Reading an Antibody Interface: Edits Against a DUF7508 Domain

The target is the DUF7508 domain-containing protein from Candidatus Bathyarchaeota archaeon: MVLVIKTLKTYTKEIVGKETNNFGCYELLATTVNVHYIGEGKVRDQLLSHFNGGNAPCPGTKFYRVEYTGSKEKAVQKQNALLKAYEKKYGRLPKYNQKKHA

The starting antibody Fv, numbered sequentially along each chain: VH: QVQLVQSGAEVKKPGSSVKVSCRASGGTFRRYVISWVRQAPGQGLEWMGGILPQVNEAHYAQKFQGRVTITADASTSTAYMELSSLRSEDTAVYYCARDLQPYTTLLPDNYGVLAYWGQGTLVTVSS VL: AIRMTQSPSSVSASVGDRVTITCRASQSIKSYLAWYQQKPGKAPKLLIYSASTLQSGVPSRFSGSGSGTDFTLTISSLQPEDFATYYCQQYFQLPLTFGPGTKVDIK

Every structure and every binding outcome described here comes from computation; none was measured at the bench.

1. The first variant carries one edit, heavy-chain Thr104Ser, in the third heavy-chain loop (CDR-H3). In the starting design, Thr104 makes only a slight contact with the target's Arg65. Assessed with Thr104Ser, the binder is predicted to perform about like the starting design, which stays as the running best. Ser104 still makes only light contacts, now with the target's Val4, Ile5 and Arg65, while the neighbouring heavy-chain Leu106 gains packing against Arg65. Serine and threonine are both small and both carry a hydroxyl, so a swap at a lightly used position probably changes little.

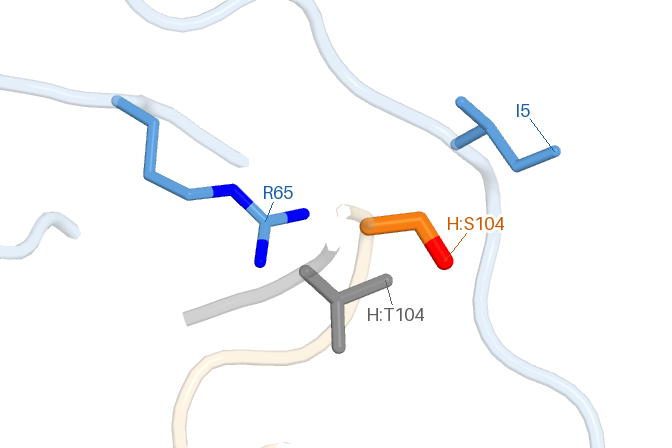
Close-up of heavy-chain Thr104Ser with target residues Ile5 and Arg65; the old side chain is gray, the new one orange and the target's residues blue. Only one of the repeated predictions is pictured each time, with dashes for its possible hydrogen bonds; the text follows the consensus of the predictions, so the two can differ.

2. This variant carries four heavy-chain edits: Leu52Phe in CDR-H2, and Thr104Ser, Leu106Phe and Leu107Phe in CDR-H3. Before them, Leu52 packs against the target's Thr32, Leu106 against its Leu82, and Thr104 and Leu107 make only slight contacts, with Arg65 and Ala85. In our computational screen, the four edits together were predicted to strengthen binding, and the variant becomes the running best. Phe52 now reaches both Thr32 and Val33. Phe106 spreads over Lys6, Glu27, Arg65, Val66, Glu67, Lys78 and Leu82. Phe107 packs on Ala85, Tyr86, Lys89 and Tyr90, and its backbone hydrogen-bonds to Glu27. Ser104 packs on Thr7 and pairs backbone to backbone with Lys6. There are costs: heavy-chain Tyr103 gives up its contacts with Thr32, and Thr105 its hydrogen bond to Glu27, although the backbones of both now bond to Arg65. The likely reason for the gain is that larger aromatic side chains cover more of the target. Thr104Ser alone was predicted to be neutral in the starting design, but the shares of the three phenylalanines cannot be separated.

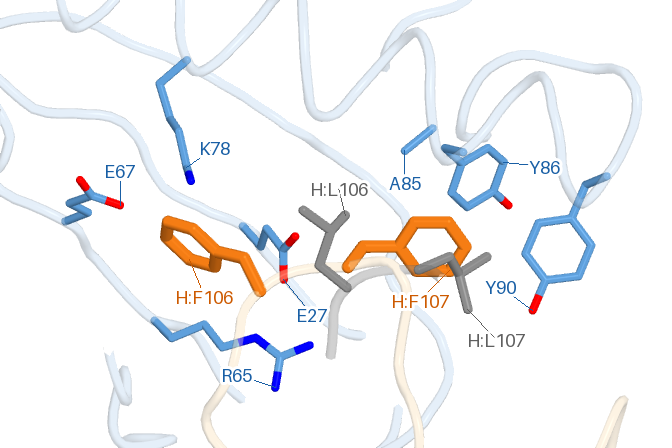
Close-up of heavy-chain Leu106Phe and Leu107Phe with target residues Glu27, Arg65, Glu67, Lys78, Ala85, Tyr86 and Tyr90.

3. Two CDR-H3 edits come together here: heavy-chain Ser104Leu and Phe106Leu. In the running best, Ser104 packs on the target's Thr7 and pairs with Lys6 through the backbone, while Phe106 covers the broad patch from Lys6 to Leu82. Ser104Leu and Phe106Leu on the binder: predicted binding down vs. the running best, which stays. Leu104 keeps the backbone bond to Lys6 and picks up Ile5 and Leu8 beside Thr7. Leu106, however, holds only Glu27, Arg65, Glu67 and Leu82, and heavy-chain Thr105 loses its packing on Leu3. The smaller side chain at 106 probably covers too little, though the pair does not prove which edit does the harm.

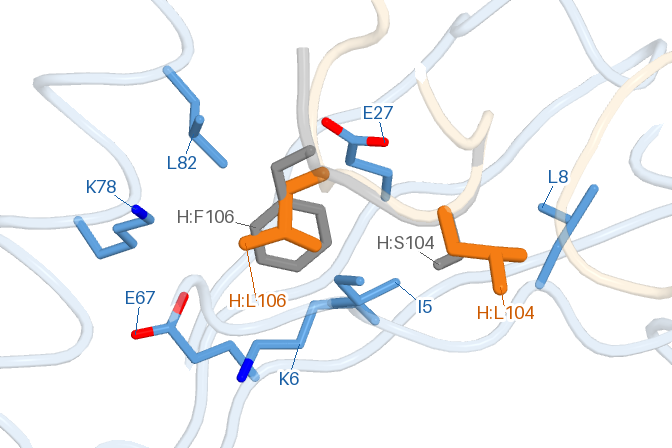
Close-up of heavy-chain Phe106Leu and Ser104Leu with target residues Ile5, Lys6, Leu8, Glu27, Glu67, Lys78 and Leu82.

4. This variant combines heavy-chain Tyr103Ile, Phe106Lys and Pro108Leu, all in CDR-H3, with light-chain Lys30Trp in CDR-L1. Beforehand, Tyr103 packs on the target's Leu8 and its backbone bonds to Arg65. Phe106 covers its wide patch, Pro108 lightly meets Ala85, and light-chain Lys30 packs on Lys89 and bonds to the backbone of Lys88. In comparison to the running best, the binder carrying these four edits shows a large predicted loss of affinity for the target, so the running best stays. The model settles on no reliable placement for this variant, so its new contacts cannot be read. One plausible contributor is the charged lysine replacing Phe106 close to the target's Lys6 and Lys78, which are also positive, but four edits at once leave the blame unassigned.

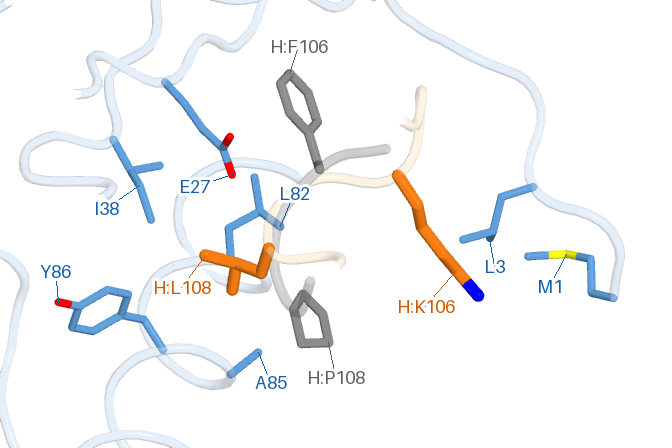
Close-up of heavy-chain Phe106Lys and Pro108Leu with target residues Met1, Leu3, Glu27, Ile38, Leu82, Ala85 and Tyr86.

5. A single edit is tested: heavy-chain Thr105Trp, in the middle of CDR-H3. Thr105 packs on the target's Leu3, and its backbone hydrogen-bonds to Arg65. Assessed with Thr105Trp, the binder is predicted to underperform the running best by a wide margin, and the running best stays. Again the model gives no trustworthy placement, so there are no new contacts to interpret. Tryptophan is far larger than threonine, and the likeliest reading is that this spot has no room for it.

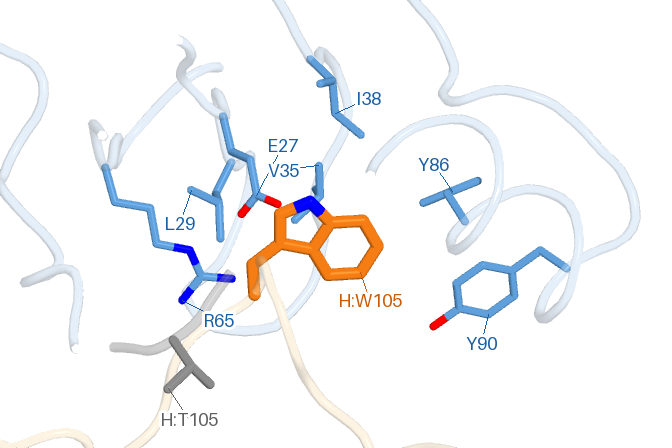
Close-up of heavy-chain Thr105Trp, the variant laid onto the earlier design's pose, with target residues Glu27, Leu29, Val35, Ile38, Arg65, Tyr86 and Tyr90.

6. Two heavy-chain edits are paired: Gln54Asn in CDR-H2 and Gly112Phe near the end of CDR-H3. Gln54 packs on the target's Thr7, and Gly112 has no lasting contact with the target. In our computational screen, Gln54Asn with Gly112Phe was predicted to strengthen binding, and the variant becomes the running best. The Asn54 side chain hydrogen-bonds to the backbone of Leu8, and Phe112 packs on Val33. Nearby, heavy-chain Tyr111 trades its packing on Val33 for a hydrogen bond to Arg65. A plausible reason is that a greasy ring now meets greasy Val33 where glycine offered no side chain, but the two edits are not separated.

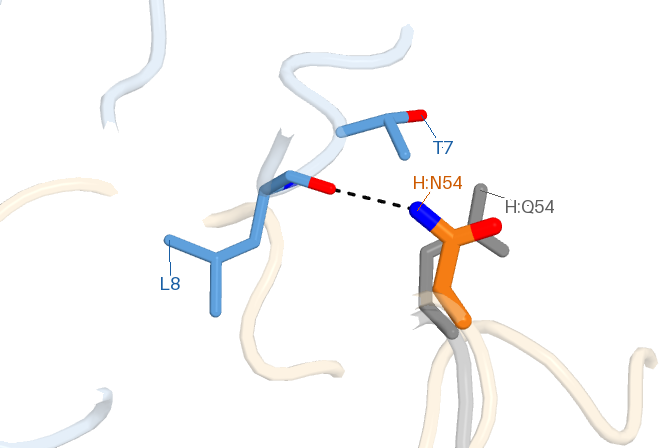
Close-up of heavy-chain Gln54Asn with target residues Thr7 and Leu8.

7. Four edits arrive together: heavy-chain Phe52Ile in CDR-H2, heavy-chain Tyr103Gln and Asp109Tyr in CDR-H3, and light-chain Lys30Asp in CDR-L1. Phe52 packs on the target's Thr32 and Val33. Tyr103 packs on Leu8, with a backbone bond to Arg65. Asp109 forms a salt bridge with Arg65, and light-chain Lys30 bonds to the backbone of Lys88. These four edits on the binder: predicted binding far down vs. the running best, which stays. No dependable pose emerges, so the replacements' contacts are unknown. The variant gives up an aromatic ring at 52, another at 103 and a salt bridge at 109, any of which might matter; the result does not say which.

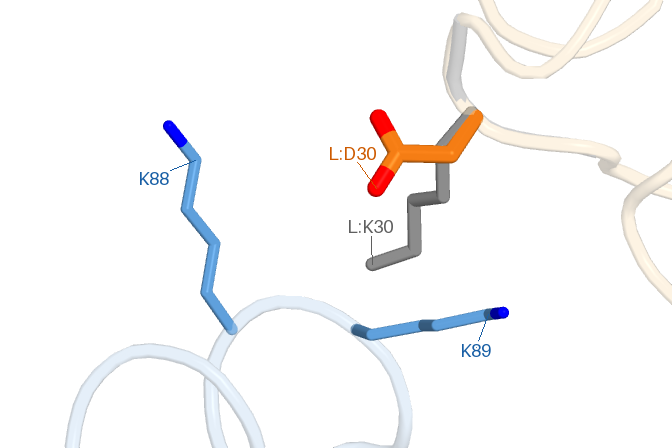
Close-up of light-chain Lys30Asp, the variant laid onto the earlier design's pose, with target residues Lys88 and Lys89.

8. One light-chain edit is made, Gln93Glu in CDR-L3. Gln93 has no lasting contact with the target. In comparison to the running best, the binder carrying Gln93Glu shows essentially no predicted change in affinity for the target, and the running best stays. Glu93 does not settle on the target either; the only shift recorded is that heavy-chain Ser104 loses its packing on Lys6. A position that does not touch the target probably has little direct influence, even when its charge changes.

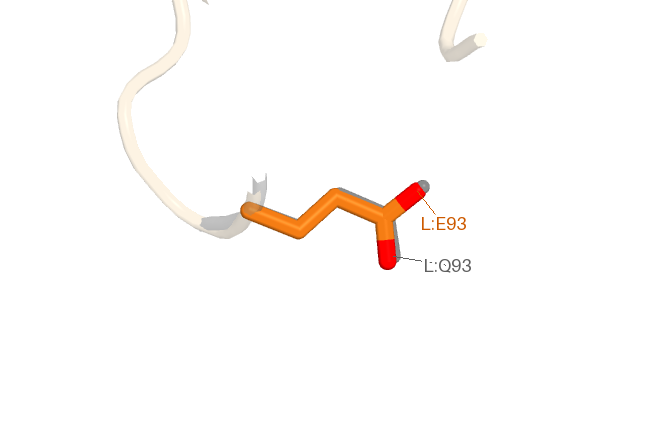
Close-up of light-chain Gln93Glu, with no target residue close enough to be drawn.

9. Two CDR-H2 edits are combined: heavy-chain Phe52Tyr and His59Met. Phe52 packs on the target's Thr32 and Val33, and His59 hydrogen-bonds to Thr32. Assessed with Phe52Tyr and His59Met, the binder is predicted to fall far short of the running best, which stays. Tyr52 packs on Leu8 and Thr32 but no longer on Val33, and Met59 makes only slight contact with Thr32 and Val33. Methionine cannot replace histidine's side-chain hydrogen bond, a likely part of the loss, though the pair alone does not divide the damage.

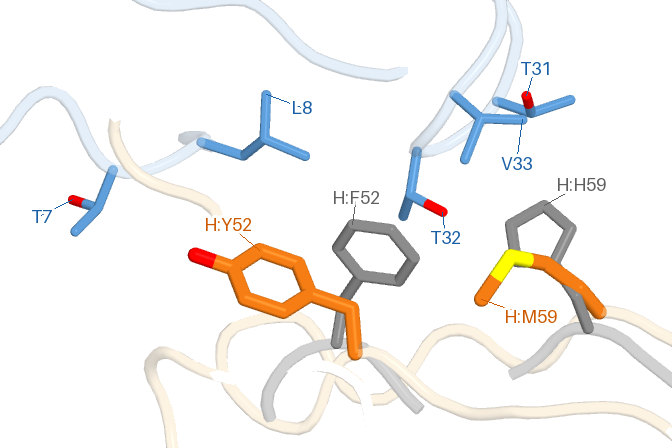
Close-up of heavy-chain Phe52Tyr and His59Met with target residues Thr7, Leu8, Thr31, Thr32 and Val33.

10. Here heavy-chain Phe52Tyr stands alone, with His59 kept. As before, Phe52 starts out packed on the target's Thr32 and Val33. In our computational screen, Phe52Tyr was predicted to weaken binding, plainly but less severely than the pair in variant 9, and the running best stays. Tyr52 again packs on Leu8 and Thr32 and misses Val33. His59 gains packing on Thr31, and heavy-chain Tyr103 gains contacts with Thr32 while losing its backbone bond to Arg65; Tyr111 also loses its bond to Arg65. The added polar hydroxyl probably suits the spot beside Val33 less well than a plain ring. Comparison with variant 9 suggests that His59Met does further harm, at least beside Tyr52.

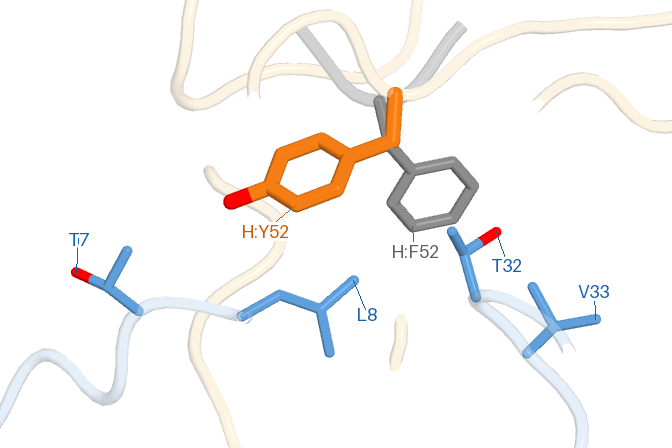
Close-up of heavy-chain Phe52Tyr with target residues Thr7, Leu8, Thr32 and Val33.

11. The same position takes another edit, heavy-chain Phe52Val. Phe52's contacts are still the target's Thr32 and Val33. Phe52Val on the binder: predicted binding down vs. the running best, which stays. Val52 packs on Thr32 only, while heavy-chain Tyr103 gains packing on Thr32 and a side-chain bond to its backbone. Valine is greasy enough but small, so it probably cannot cover Thr32 and Val33 together, and the gains at Tyr103 do not make up for that.

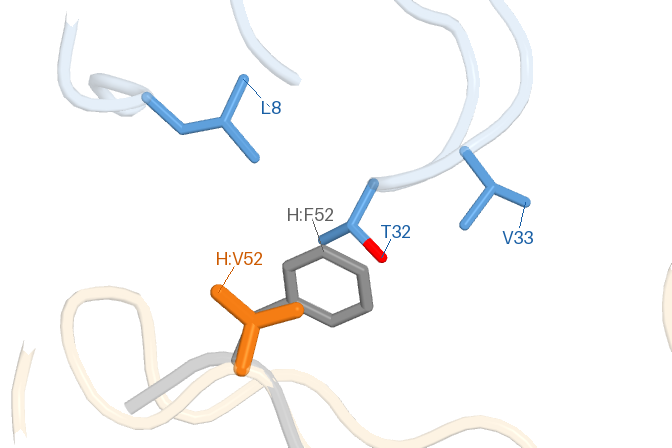
Close-up of heavy-chain Phe52Val with target residues Leu8, Thr32 and Val33.

12. A single light-chain edit is tested, Phe92Leu in CDR-L3. Phe92 packs on the target's Lys89. In comparison to the running best, the binder carrying Phe92Leu shows a large predicted loss of affinity for the target, and the running best stays. The model offers no reliable pose, so Leu92's contacts cannot be described. An aromatic ring can interact favourably with a lysine's positive charge and leucine cannot, which may be part of the reason.

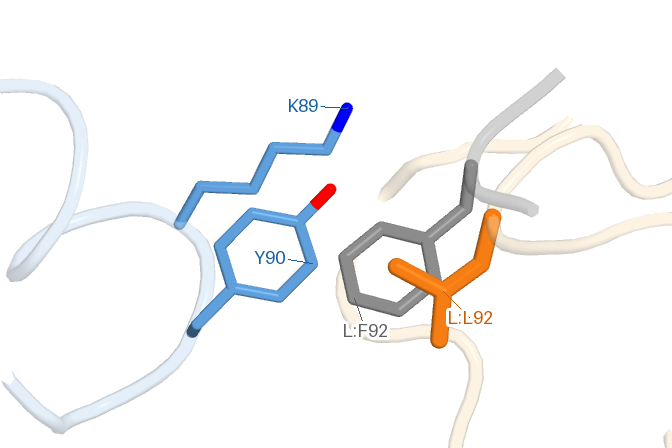
Close-up of light-chain Phe92Leu with target residues Lys89 and Tyr90.

13. Two neighbouring CDR-H3 edits are paired: heavy-chain Phe106Tyr and Phe107His. Phe106 packs across the target's Lys6, Cys25, Tyr26, Glu27, Arg65, Val66, Glu67, Lys78 and Leu82. Phe107 packs on Ala85, Tyr86, Lys89 and Tyr90, with a backbone bond to Glu27. Assessed with Phe106Tyr and Phe107His, the binder is predicted to underperform the running best, which stays. Tyr106 keeps only Leu82, His107 keeps only Tyr86, and the backbone bond to Glu27 is gone. Both replacements are more polar than phenylalanine, which probably suits these contacts less well, but the pair does not show which one matters more.

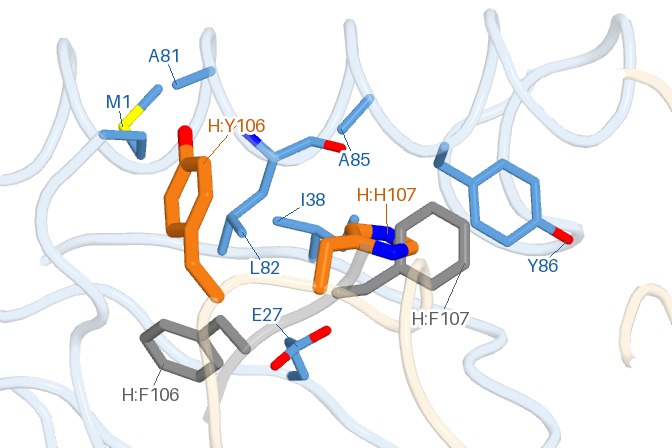
Close-up of heavy-chain Phe106Tyr and Phe107His with target residues Met1, Glu27, Ile38, Ala81, Leu82, Ala85 and Tyr86.

14. One edit is made near the start of CDR-H3, heavy-chain Pro102Ser. Pro102 has no lasting contact with the target in the running best. In our computational screen, Pro102Ser was predicted to strengthen binding, and the variant becomes the running best. Ser102 does not settle on the target either. The one recorded gain is nearby, where the side chain of heavy-chain Ser104 now bonds to the backbone of Lys6. Replacing rigid proline may let the loop adjust, but the contacts explain this result only weakly.

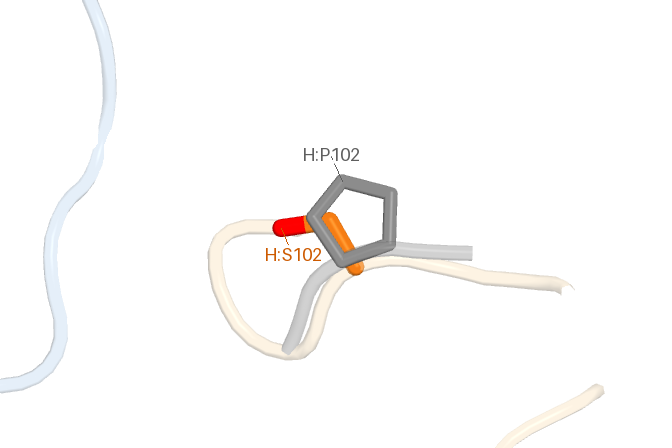
Close-up of heavy-chain Pro102Ser, with no target residue close enough to be drawn.

15. Two heavy-chain edits are combined: Arg31Asp in CDR-H1 and Asp109Tyr in CDR-H3. Arg31 only grazes the target's Ile5, and Asp109 has no lasting contact in this running best. Arg31Asp and Asp109Tyr on the binder: predicted binding up vs. the running best, so the variant takes its place. Asp31 makes a slight contact with Thr7. Tyr109 packs on Arg65 and hydrogen-bonds to both Glu27 and Arg65, while Ser104 loses its bond to the backbone of Lys6. Tyrosine can pack and hydrogen-bond at once, which probably helps here, but Arg31Asp was not tested apart from it.

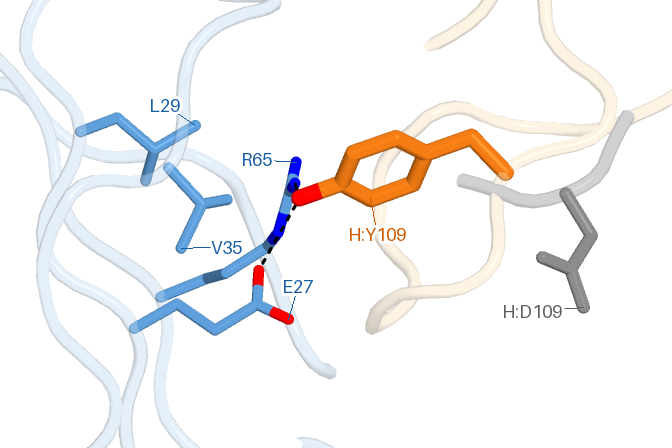
Close-up of heavy-chain Asp109Tyr with target residues Glu27, Leu29, Val35 and Arg65.

The last variant is the overall best, and it is predicted to bind far better than the starting design. Its sequence: VH: QVQLVQSGAEVKKPGSSVKVSCRASGGTFRDYVISWVRQAPGQGLEWMGGIFPNVNEAHYAQKFQGRVTITADASTSTAYMELSSLRSEDTAVYYCARDLQSYSTFFPYNYFVLAYWGQGTLVTVSS VL: AIRMTQSPSSVSASVGDRVTITCRASQSIKSYLAWYQQKPGKAPKLLIYSASTLQSGVPSRFSGSGSGTDFTLTISSLQPEDFATYYCQQYFQLPLTFGPGTKVDIK

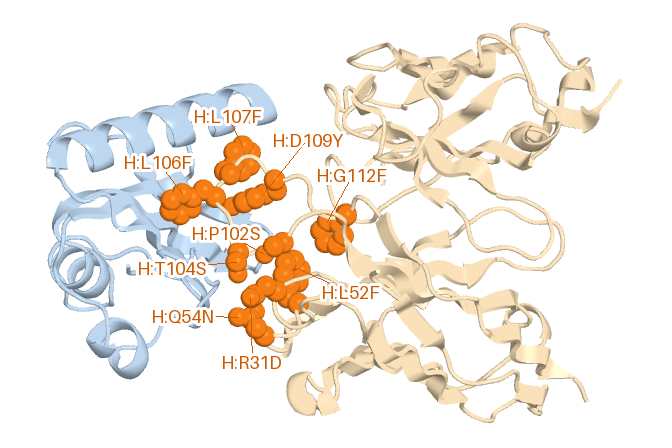
The whole final complex, with the target pale blue, the binder pale orange, and the side chains that differ from the start shown as orange spheres.

What this target wants from a binder

The predictions favor a broad aromatic surface from CDR-H3. Heavy-chain 106 and 107 carry much of it, and phenylalanine is the best choice seen at both. Leucine, lysine and tyrosine at 106, and histidine at 107, all appear in weaker variants, though always beside other edits. Heavy-chain 52 also favors phenylalanine, which reaches the target's Thr32 and Val33; tyrosine and valine each weaken predicted binding on their own.

Around these rings, polar contacts matter. The predictions favor keeping His59, which bonds to Thr32, and they support asparagine at 54, phenylalanine at 112 and tyrosine at 109, each with the caution that it rose alongside another edit. Tyr109 also appears in the failed four-edit variant 7, so its value may depend on its surroundings. On the light chain, Phe92 against Lys89 is worth keeping.

Avoid bulk at heavy-chain 105, where tryptophan is predicted to be very damaging. Serine serves well at 104, and at 102 it helps without touching the target, a reminder that contacts do not explain everything.